The binder covers a mostly helical face of an Acinetobacter lysozyme, where leucines lie among polar and charged side chains. It is a nanobody, numbered here sequentially along its chain rather than by an antibody scheme.

Target: MYLKYMVSDLKKFEAAVNKVTVALNQNQFDALVSLTYNIGTGAFSDSTLLKKLNSGDYKGAAVQFDVWVKAGGKRMQGLVNRRALERKLFEKAV

Starting nanobody: QVQLVESGGGLVQAGGSLRLSCAASGRTSSIEGTGWFRQAPGKEREFVAAINRSGGSTYYADSVKGRFTISRDNAKNTVYLQMNSLKPEDTAVYYCAASIFDGDLYGELWFYLYWGQGTQVTVSS

Co-folded model of the target and the binder:
């Protein structure tokens, strides 16, 4: 369903990621937008990932991608795979 | 960040050919791969073909192998889908999509962050 929405849907998630209070390179920004699109802006705003990131703990934030792997209380391999690619992008040098 | 615009759709007789174009603009240097998907009425969106940034790797759904060819022109930031030997079953809205991920999950919808508006392909018998 959400994959049929336009670039305007991404603006909401980009706005949420723009509220991060530390420097982000483009890879980090894109990875966070992808994550936030999937988990929602509310979940991102309340996340341990964001707290670690805003405190300057980029490595701790990267680990927190791996937390978001459940749907309906059940671990989903598709989410595991997605989080791994998002984390890899977040950690990629520019 | 990245905008994708499809073109080249239309009405064609069975056995005919069409070439679809996907023009990318904006921050195109972030694109690691481009895919084509299609959606027929009442069906889920399905993978058709994908090509990586360099053009060195191409992937096809079984239903289109040997009939469709994906290619790219990096100077124009454009990916093409050459569709030959068209069948009525190929009738669908065709979407191009761009991935920012360095990976090979080309069949997964979530792998693609940016999507075009779609172009209608109708194959009459």
């Amino acid at each position: 369903m959400y994959l049929k929405y336009m670039v305007s849907d991404l603006k909401k998630f980009e706005a949420a990621v723009n509220k991060v209070t530390v420097a982000l390179n483009q890879n980090q920004f894109d990875a966070l937008v992808s994550l936030t699109y999937n988990i929602g802006t509310g979940a991102f705003s309340d996340s341990t990932l964001l707290k670690k990131l805003n405190s300057g703990d980029y490595k701790g934030a990267a680990v927190q991608f791996d937390v978001w792997v459940k749907a309906g209380g059940k671990r989903m391999q598709g989410l595991v795979n997605r989080r791994a690619l998002e984390r890899k992008l977040f950690e990629k040098a520019v | 960040q990245v905008q994708l615009v499809e073109s080249g759709g239309g009405l064609v007789q069975a056995g005919g050919s069409l070439r679809l174009s996907c023009a990318a603009s904006g921050r195109t240097s972030s694109i690691e791969g481009t895919g084509w998907f299609r959606q027929a009425p009442g069906k889920e969106r399905e993978f058709v073909a994908a090509i990586n940034r360099s053009g060195g790797s191409t992937y096809y759904a079984d239903s289109v192998k040997g009939r469709f060819t994906i290619s790219r022109d990096n100077a124009k930031n454009t990916v093409y889908l050459q569709m030959n030997s068209l069948k009525p079953e190929d009738t669908a809205v065709y979407y191009c999509a761009a991935s920012i991920f360095d990976g090979d999950l080309y069949g997964e919808l979530w792998f693609y962050l940016y999507w075009g508006q779609g172009t209608q392909v109708t194959v009459s018998s």

All structures are computed, and whether a mutation raises or lowers binding is a prediction that no measurement has confirmed. Each mutant is compared with the working design, the best so far, and replaces it only if predicted to be helpful. All mutations are in the binder.

## Mutant 1

Q: What does R27→H do in CDR1?

A: It is predicted to be harmful. The arginine lies against target Q26 and forms a salt bridge with target D30, while the histidine mutant cannot be placed reliably. Shorter and mostly uncharged, histidine is probably a poor substitute in that ion pair. R27 stays.

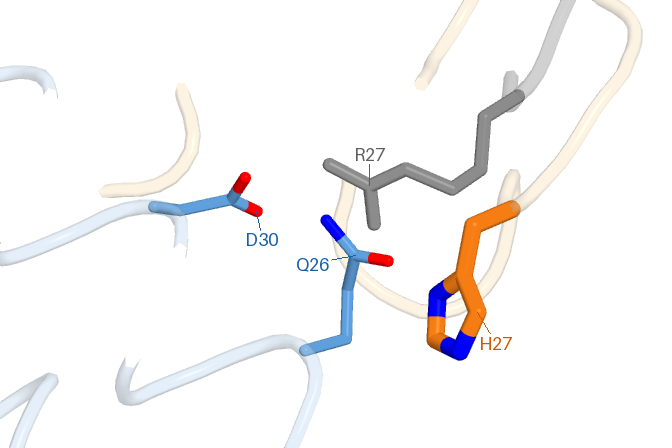
R27→H near target Q26 and D30, with the old side chain gray, the new one orange and target residues blue. Each close-up shows one of several predicted models, with close polar atoms joined by dashes; the text follows the consensus of the predictions, so the two can differ.

## Mutant 2

Q: How does S30→L, also in CDR1, fare?

A: The prediction is that it is harmful. The serine only grazes target D30, and with leucine the binding mode becomes uncertain. A greasy side chain may be unwelcome beside a carboxylate, so the serine remains.

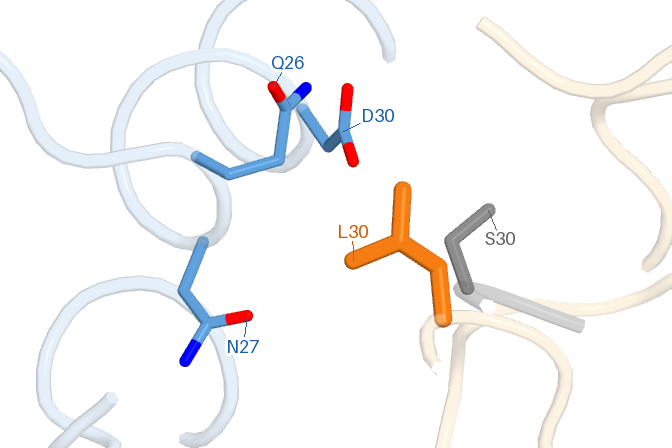
S30→L near target Q26, N27 and D30.

## Mutant 3

Q: What about S30→R at the same position?

A: This mutation is predicted to be helpful. Arginine reaches target Q26 and forms a salt bridge with target D30, plausibly suiting this acidic spot better than serine. The binder shifts, its R27 gives up its own bridge to D30, and its D102 meets target K88. R30 enters the working design.

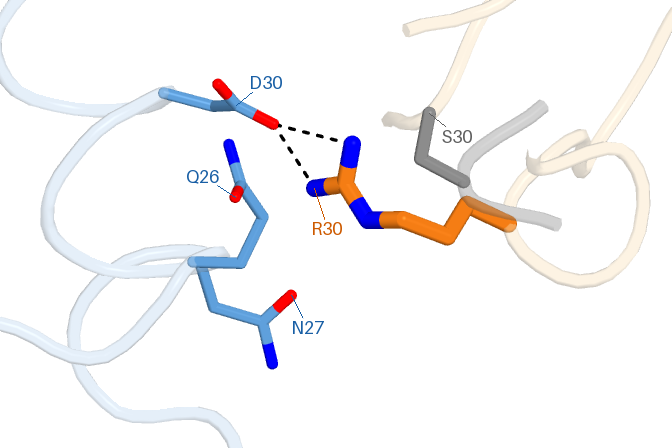
S30→R near target Q26, N27 and D30.

## Mutant 4

Q: What comes of F111→Y in CDR3?

A: It is predicted to be harmless, with no gain. Either ring rests against target L85, so the added hydroxyl appears to matter little. F111 is retained.

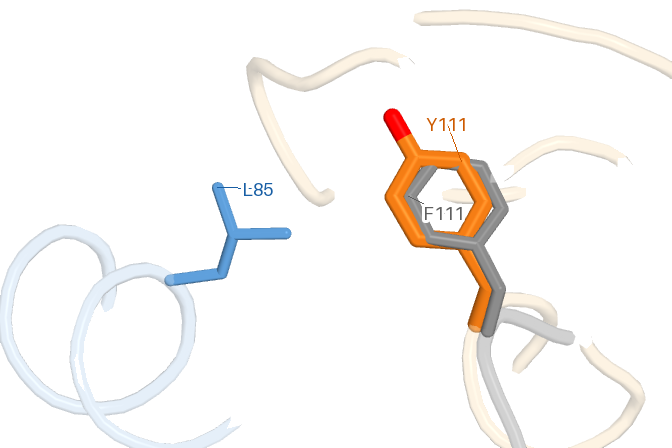
F111→Y beside target L85.

## Mutant 5

Q: How does L105→F in CDR3 compare?

A: The change is predicted to be helpful. Leucine contacts target L85, whereas the broader phenylalanine covers N81 as well. The binder resettles, bringing its R45, W110 and L113 against target M6, N81 and L10, respectively, while its E32 and D102 lose salt bridges to target K92 and K88. The added packing may outweigh those losses. F105 is carried forward.

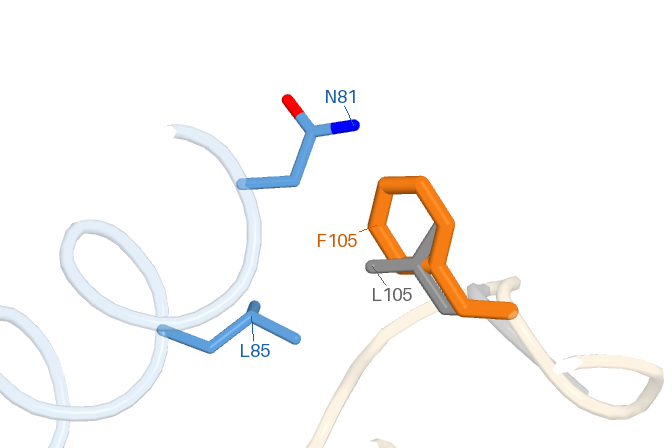
L105→F beside target N81 and L85.

## Mutant 6

Q: What happens with I100→P in CDR3?

A: Proline is predicted to be helpful. Isoleucine touches target D30 and L89, and proline keeps only L89. Elsewhere, binder E32 regains its bridge to target K92, binder R30 hydrogen-bonds to the backbone of target Q26, and binder R45 moves from target M6 to L3. Binder R27 and W110 let go of target Q26 and N81. Proline restricts the backbone and may hold the loop in a favorable shape. P100 joins the working design.

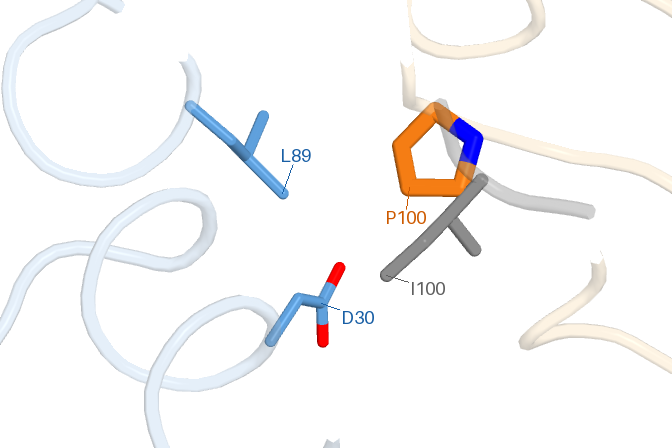
I100→P near target D30 and L89.

## Mutant 7

Q: What is the effect of Y106→F in CDR3?

A: It is predicted to be neutral. Neither ring makes lasting contact with the target, so the hydroxyl has no evident role at the interface. Y106 stays.

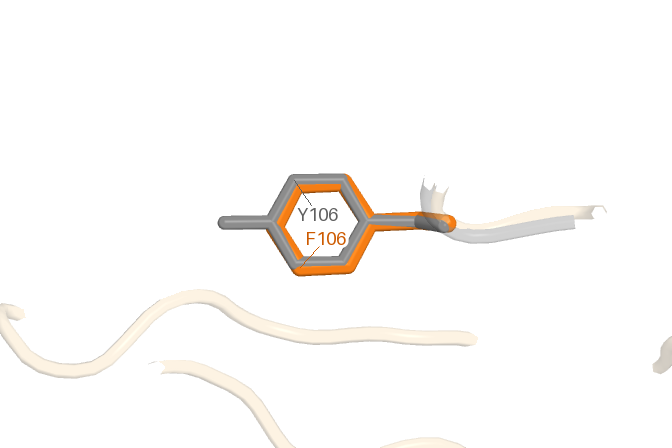
Y106→F, with no target residue close enough to be drawn.

## Mutant 8

Q: How does Y114→K, at the end of CDR3, fare?

A: The swap is predicted to be harmless but no better. Tyrosine leans on target D30 and hydrogen-bonds to it, while lysine pairs with target E14 instead. Binder F101 and L109 gain contact with target S34 and M6, and binder R30 loses its backbone hydrogen bond to target Q26. Gains and losses seem to cancel, and the working design keeps Y114.

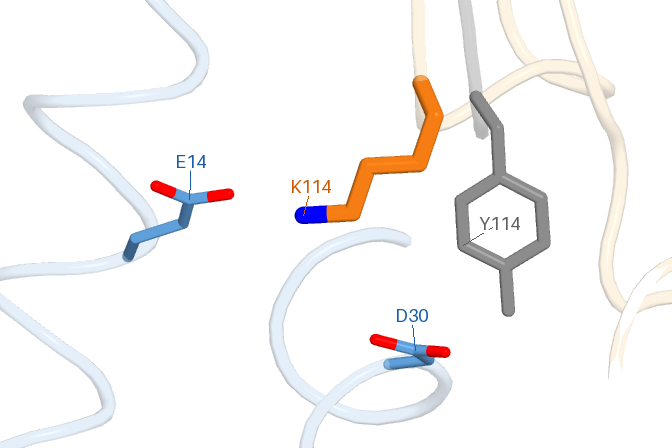
Y114→K with target E14 and D30.

## Mutant 9

Q: What does L113→I do in CDR3?

A: It is predicted to be harmful. Leucine fits against target D30 and S34, but isoleucine merely brushes these and L10, and binder Y114 loses its packing against D30. Branching closer to the backbone probably spoils the fit. L113 remains.

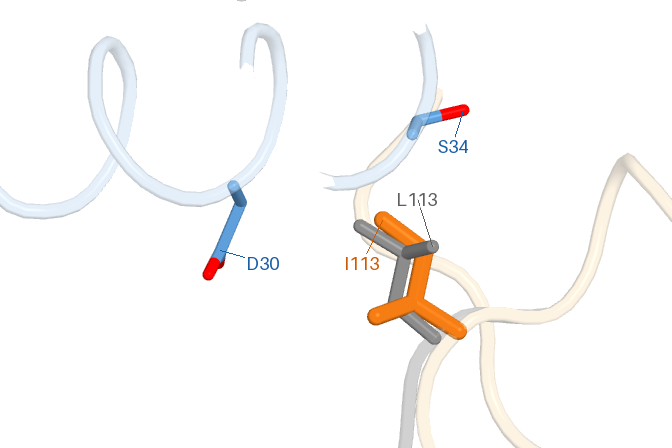
L113→I near target D30 and S34.

## Mutant 10

Q: And Y114→H?

A: Histidine is predicted to be harmless, though not an improvement. It gives up tyrosine's hydrogen bond and only skims target D30, while binder F101 gains contact with target S34. That hydrogen bond appears dispensable, but the working design is unchanged.

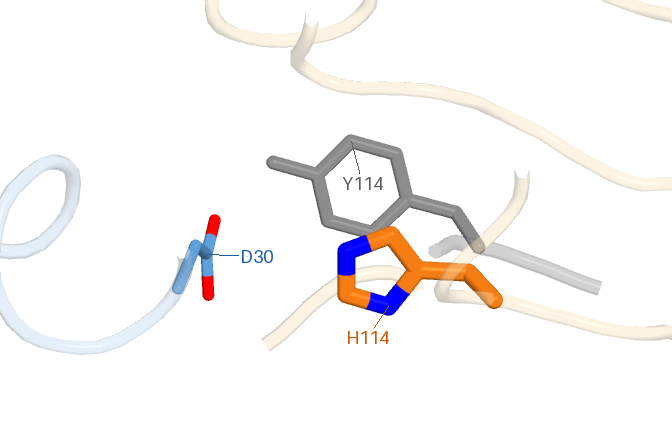
Y114→H beside target D30.

## Mutant 11

Q: What follows from G103→L in CDR3?

A: This one is predicted to be very harmful. Glycine sits just within reach of target L85, and the leucine mutant has no dependable modelled position on the target. There may be no room for a side chain, or the loop may need backbone angles that glycine adopts most easily. G103 stays.

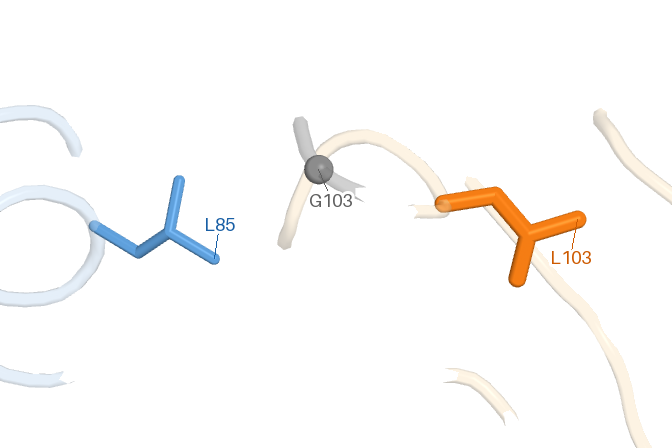
G103→L near target L85, with the mutant laid onto the working design's pose.

## Mutant 12

Q: What do R30→S + F105→G do together?

A: The pair is predicted to be neutral. Binder R30 has a salt bridge to target D30 and hydrogen bonds to target N27 and the Q26 backbone, and binder F105 covers target N81 and L85. Neither replacement holds a contact, and binder W110 also leaves L85. Binder R27 returns to target Q26 and binder D102 makes a backbone hydrogen bond with target K88, but these hardly explain why so much loss is tolerated. Neither mutation is adopted.

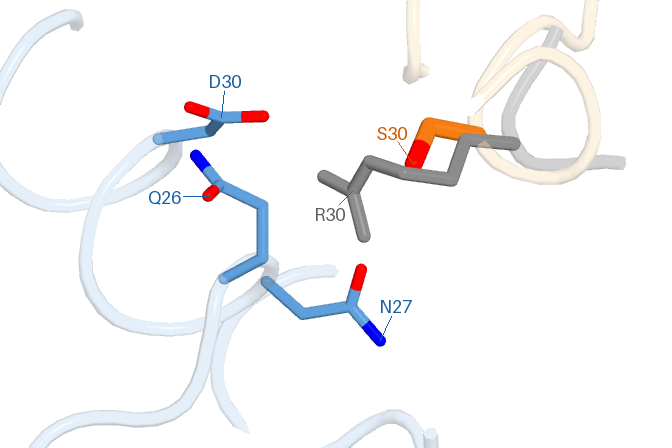
R30→S, from the double mutant, near target Q26, N27 and D30.

## Mutant 13

Q: How does F111→W compare with the working design?

A: Tryptophan is predicted to be harmful. Phenylalanine's firm contact with target L85 fades to a light touch, and binder R45 leaves target L3, although binder F101 and D102 gain packing against target S34 and K88. Since tyrosine is tolerated here, the double ring is probably too bulky to seat well. F111 is kept.

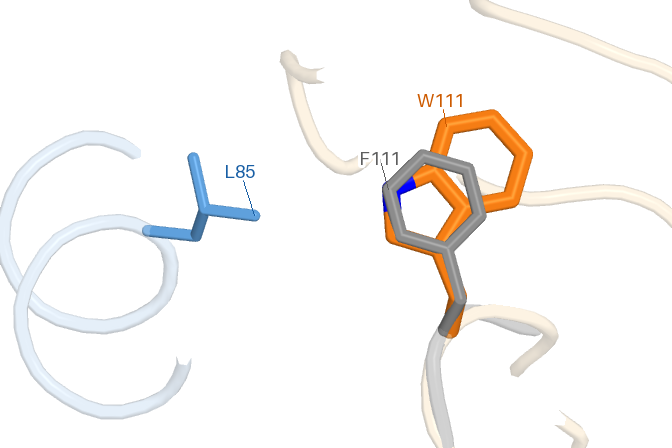
F111→W beside target L85.

## Mutant 14

Q: What is the result of R30→G + F105→I?

A: Together they are predicted to be harmless, without benefit. Glycine drops all of arginine's contacts, and isoleucine keeps target L85 but not N81. Again binder R27 settles against target Q26 and binder W110 slips off L85. R27 may partly cover for the missing arginine, though the two mutations cannot be judged separately. The working design stands.

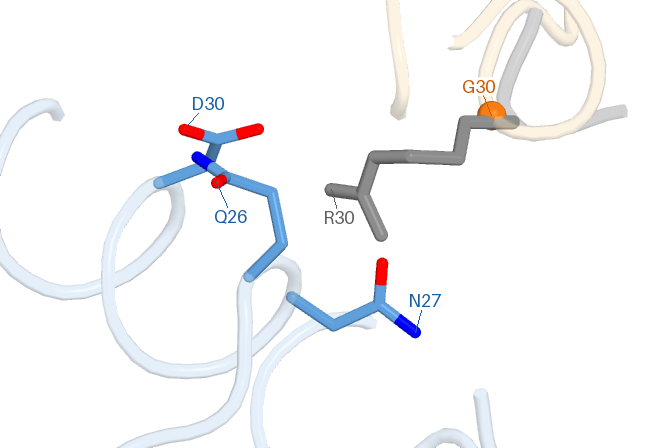
R30→G, from the double mutant, near target Q26, N27 and D30.

## Mutant 15

Q: What does D102→L do in CDR3?

A: It is predicted to be strongly harmful. In the current working design, the aspartate forms a salt bridge with target K88. Leucine cannot, and it scarcely reaches target L85. Binder Y114 also loses its packing against target D30, while binder R27 gains contact with target Q26. The lost charge pair is a likely cause, though aspartate may also help shape the loop. D102 stays.

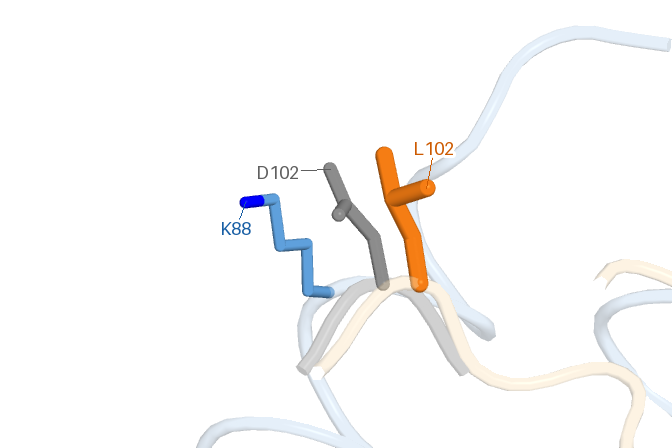
D102→L near target K88.

## Mutant 16

Q: How does R30→W + F105→N fare?

A: The combination is predicted to be harmful. Tryptophan retains contact with target Q26 but none of arginine's polar bonds. Asparagine loses target N81 and only grazes L85, from which binder F111 also withdraws. Bulk beside the polar patch, polarity beside the leucine, or both could be responsible. Both mutations are discarded.

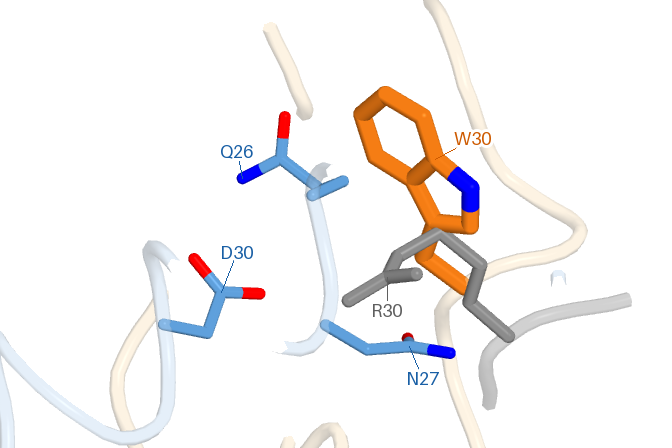
R30→W, from the double mutant, near target Q26, N27 and D30.

## Mutant 17

Q: What comes of W110→D in CDR3?

A: The mutation is predicted to be very harmful. Tryptophan lies against target R82 and L85, and with aspartate no convincing complex is modelled. Although an acid could in principle pair with R82, this site seems to need a broad, largely nonpolar surface. W110 remains.

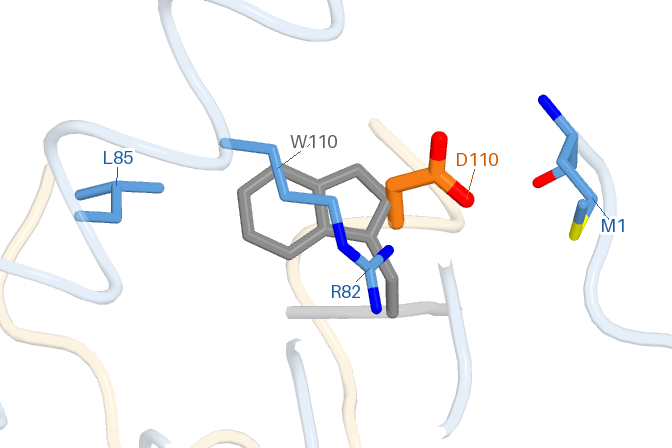
W110→D near target M1, R82 and L85.

## Mutant 18

Q: What do R30→S + Y114→K do together?

A: The pair is predicted to be helpful. Serine surrenders arginine's contacts with target Q26, N27 and D30, and lysine trades tyrosine's hold on D30 for a salt bridge with target E14. Binder R45 and F101 gain contact with target M6 and S34. Y114→K alone is neutral, so the benefit appears to depend on the serine, which is not tested alone in this background. Releasing both residues from D30 may let the binder settle better. Both mutations are adopted.

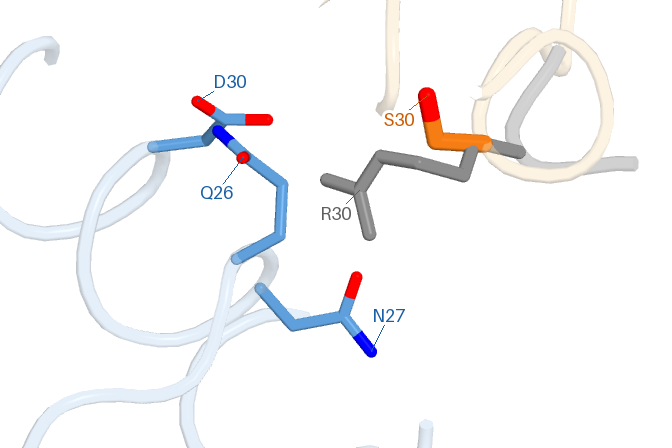
R30→S, from the double mutant, near target Q26, N27 and D30.

## The final design

Mutant 18 is the best design overall and is predicted to bind far better than the start. It carries I100→P + L105→F + Y114→K, with position 30 back to its original serine.

Final nanobody: QVQLVESGGGLVQAGGSLRLSCAASGRTSSIEGTGWFRQAPGKEREFVAAINRSGGSTYYADSVKGRFTISRDNAKNTVYLQMNSLKPEDTAVYYCAASPFDGDFYGELWFYLKWGQGTQVTVSS

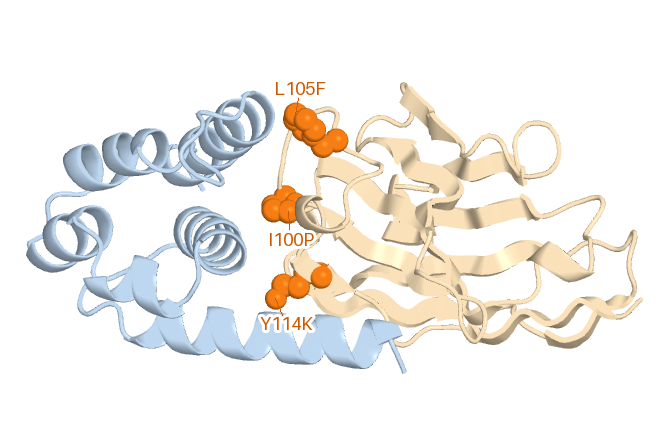
The whole final complex, with the target pale blue, the binder pale orange and the side chains that differ from the start as orange spheres.

The predictions favor an interface carried by CDR3, with aromatic side chains gathered around target L85. In the confidently modelled final complex, binder F101, F105, W110 and F111 all touch that leucine, with F101 extending to target S34, E86 and L89, and W110 to target R82. Binder P100 meets target D30 and L89, and binder L113 fits against target D30 and S34. Framework residues Q39, R45, Y95 and W115 cover the patch formed by target Y2, L3 and M6. Complementary charges complete the site, with binder E32 opposite target K92 and binder K114 opposite target E14.

The predictions also favor keeping tryptophan at binder position 110, glycine at 103, aspartate at 102, leucine at 113 and a single aromatic ring at 111. Positions 105 and 114 are more forgiving, and the preference at 30 depends on the rest of the design. The mutations to avoid most are W110→D, G103→L and D102→L, followed by F111→W, L113→I and, at least in the starting design, R27→H and S30→L.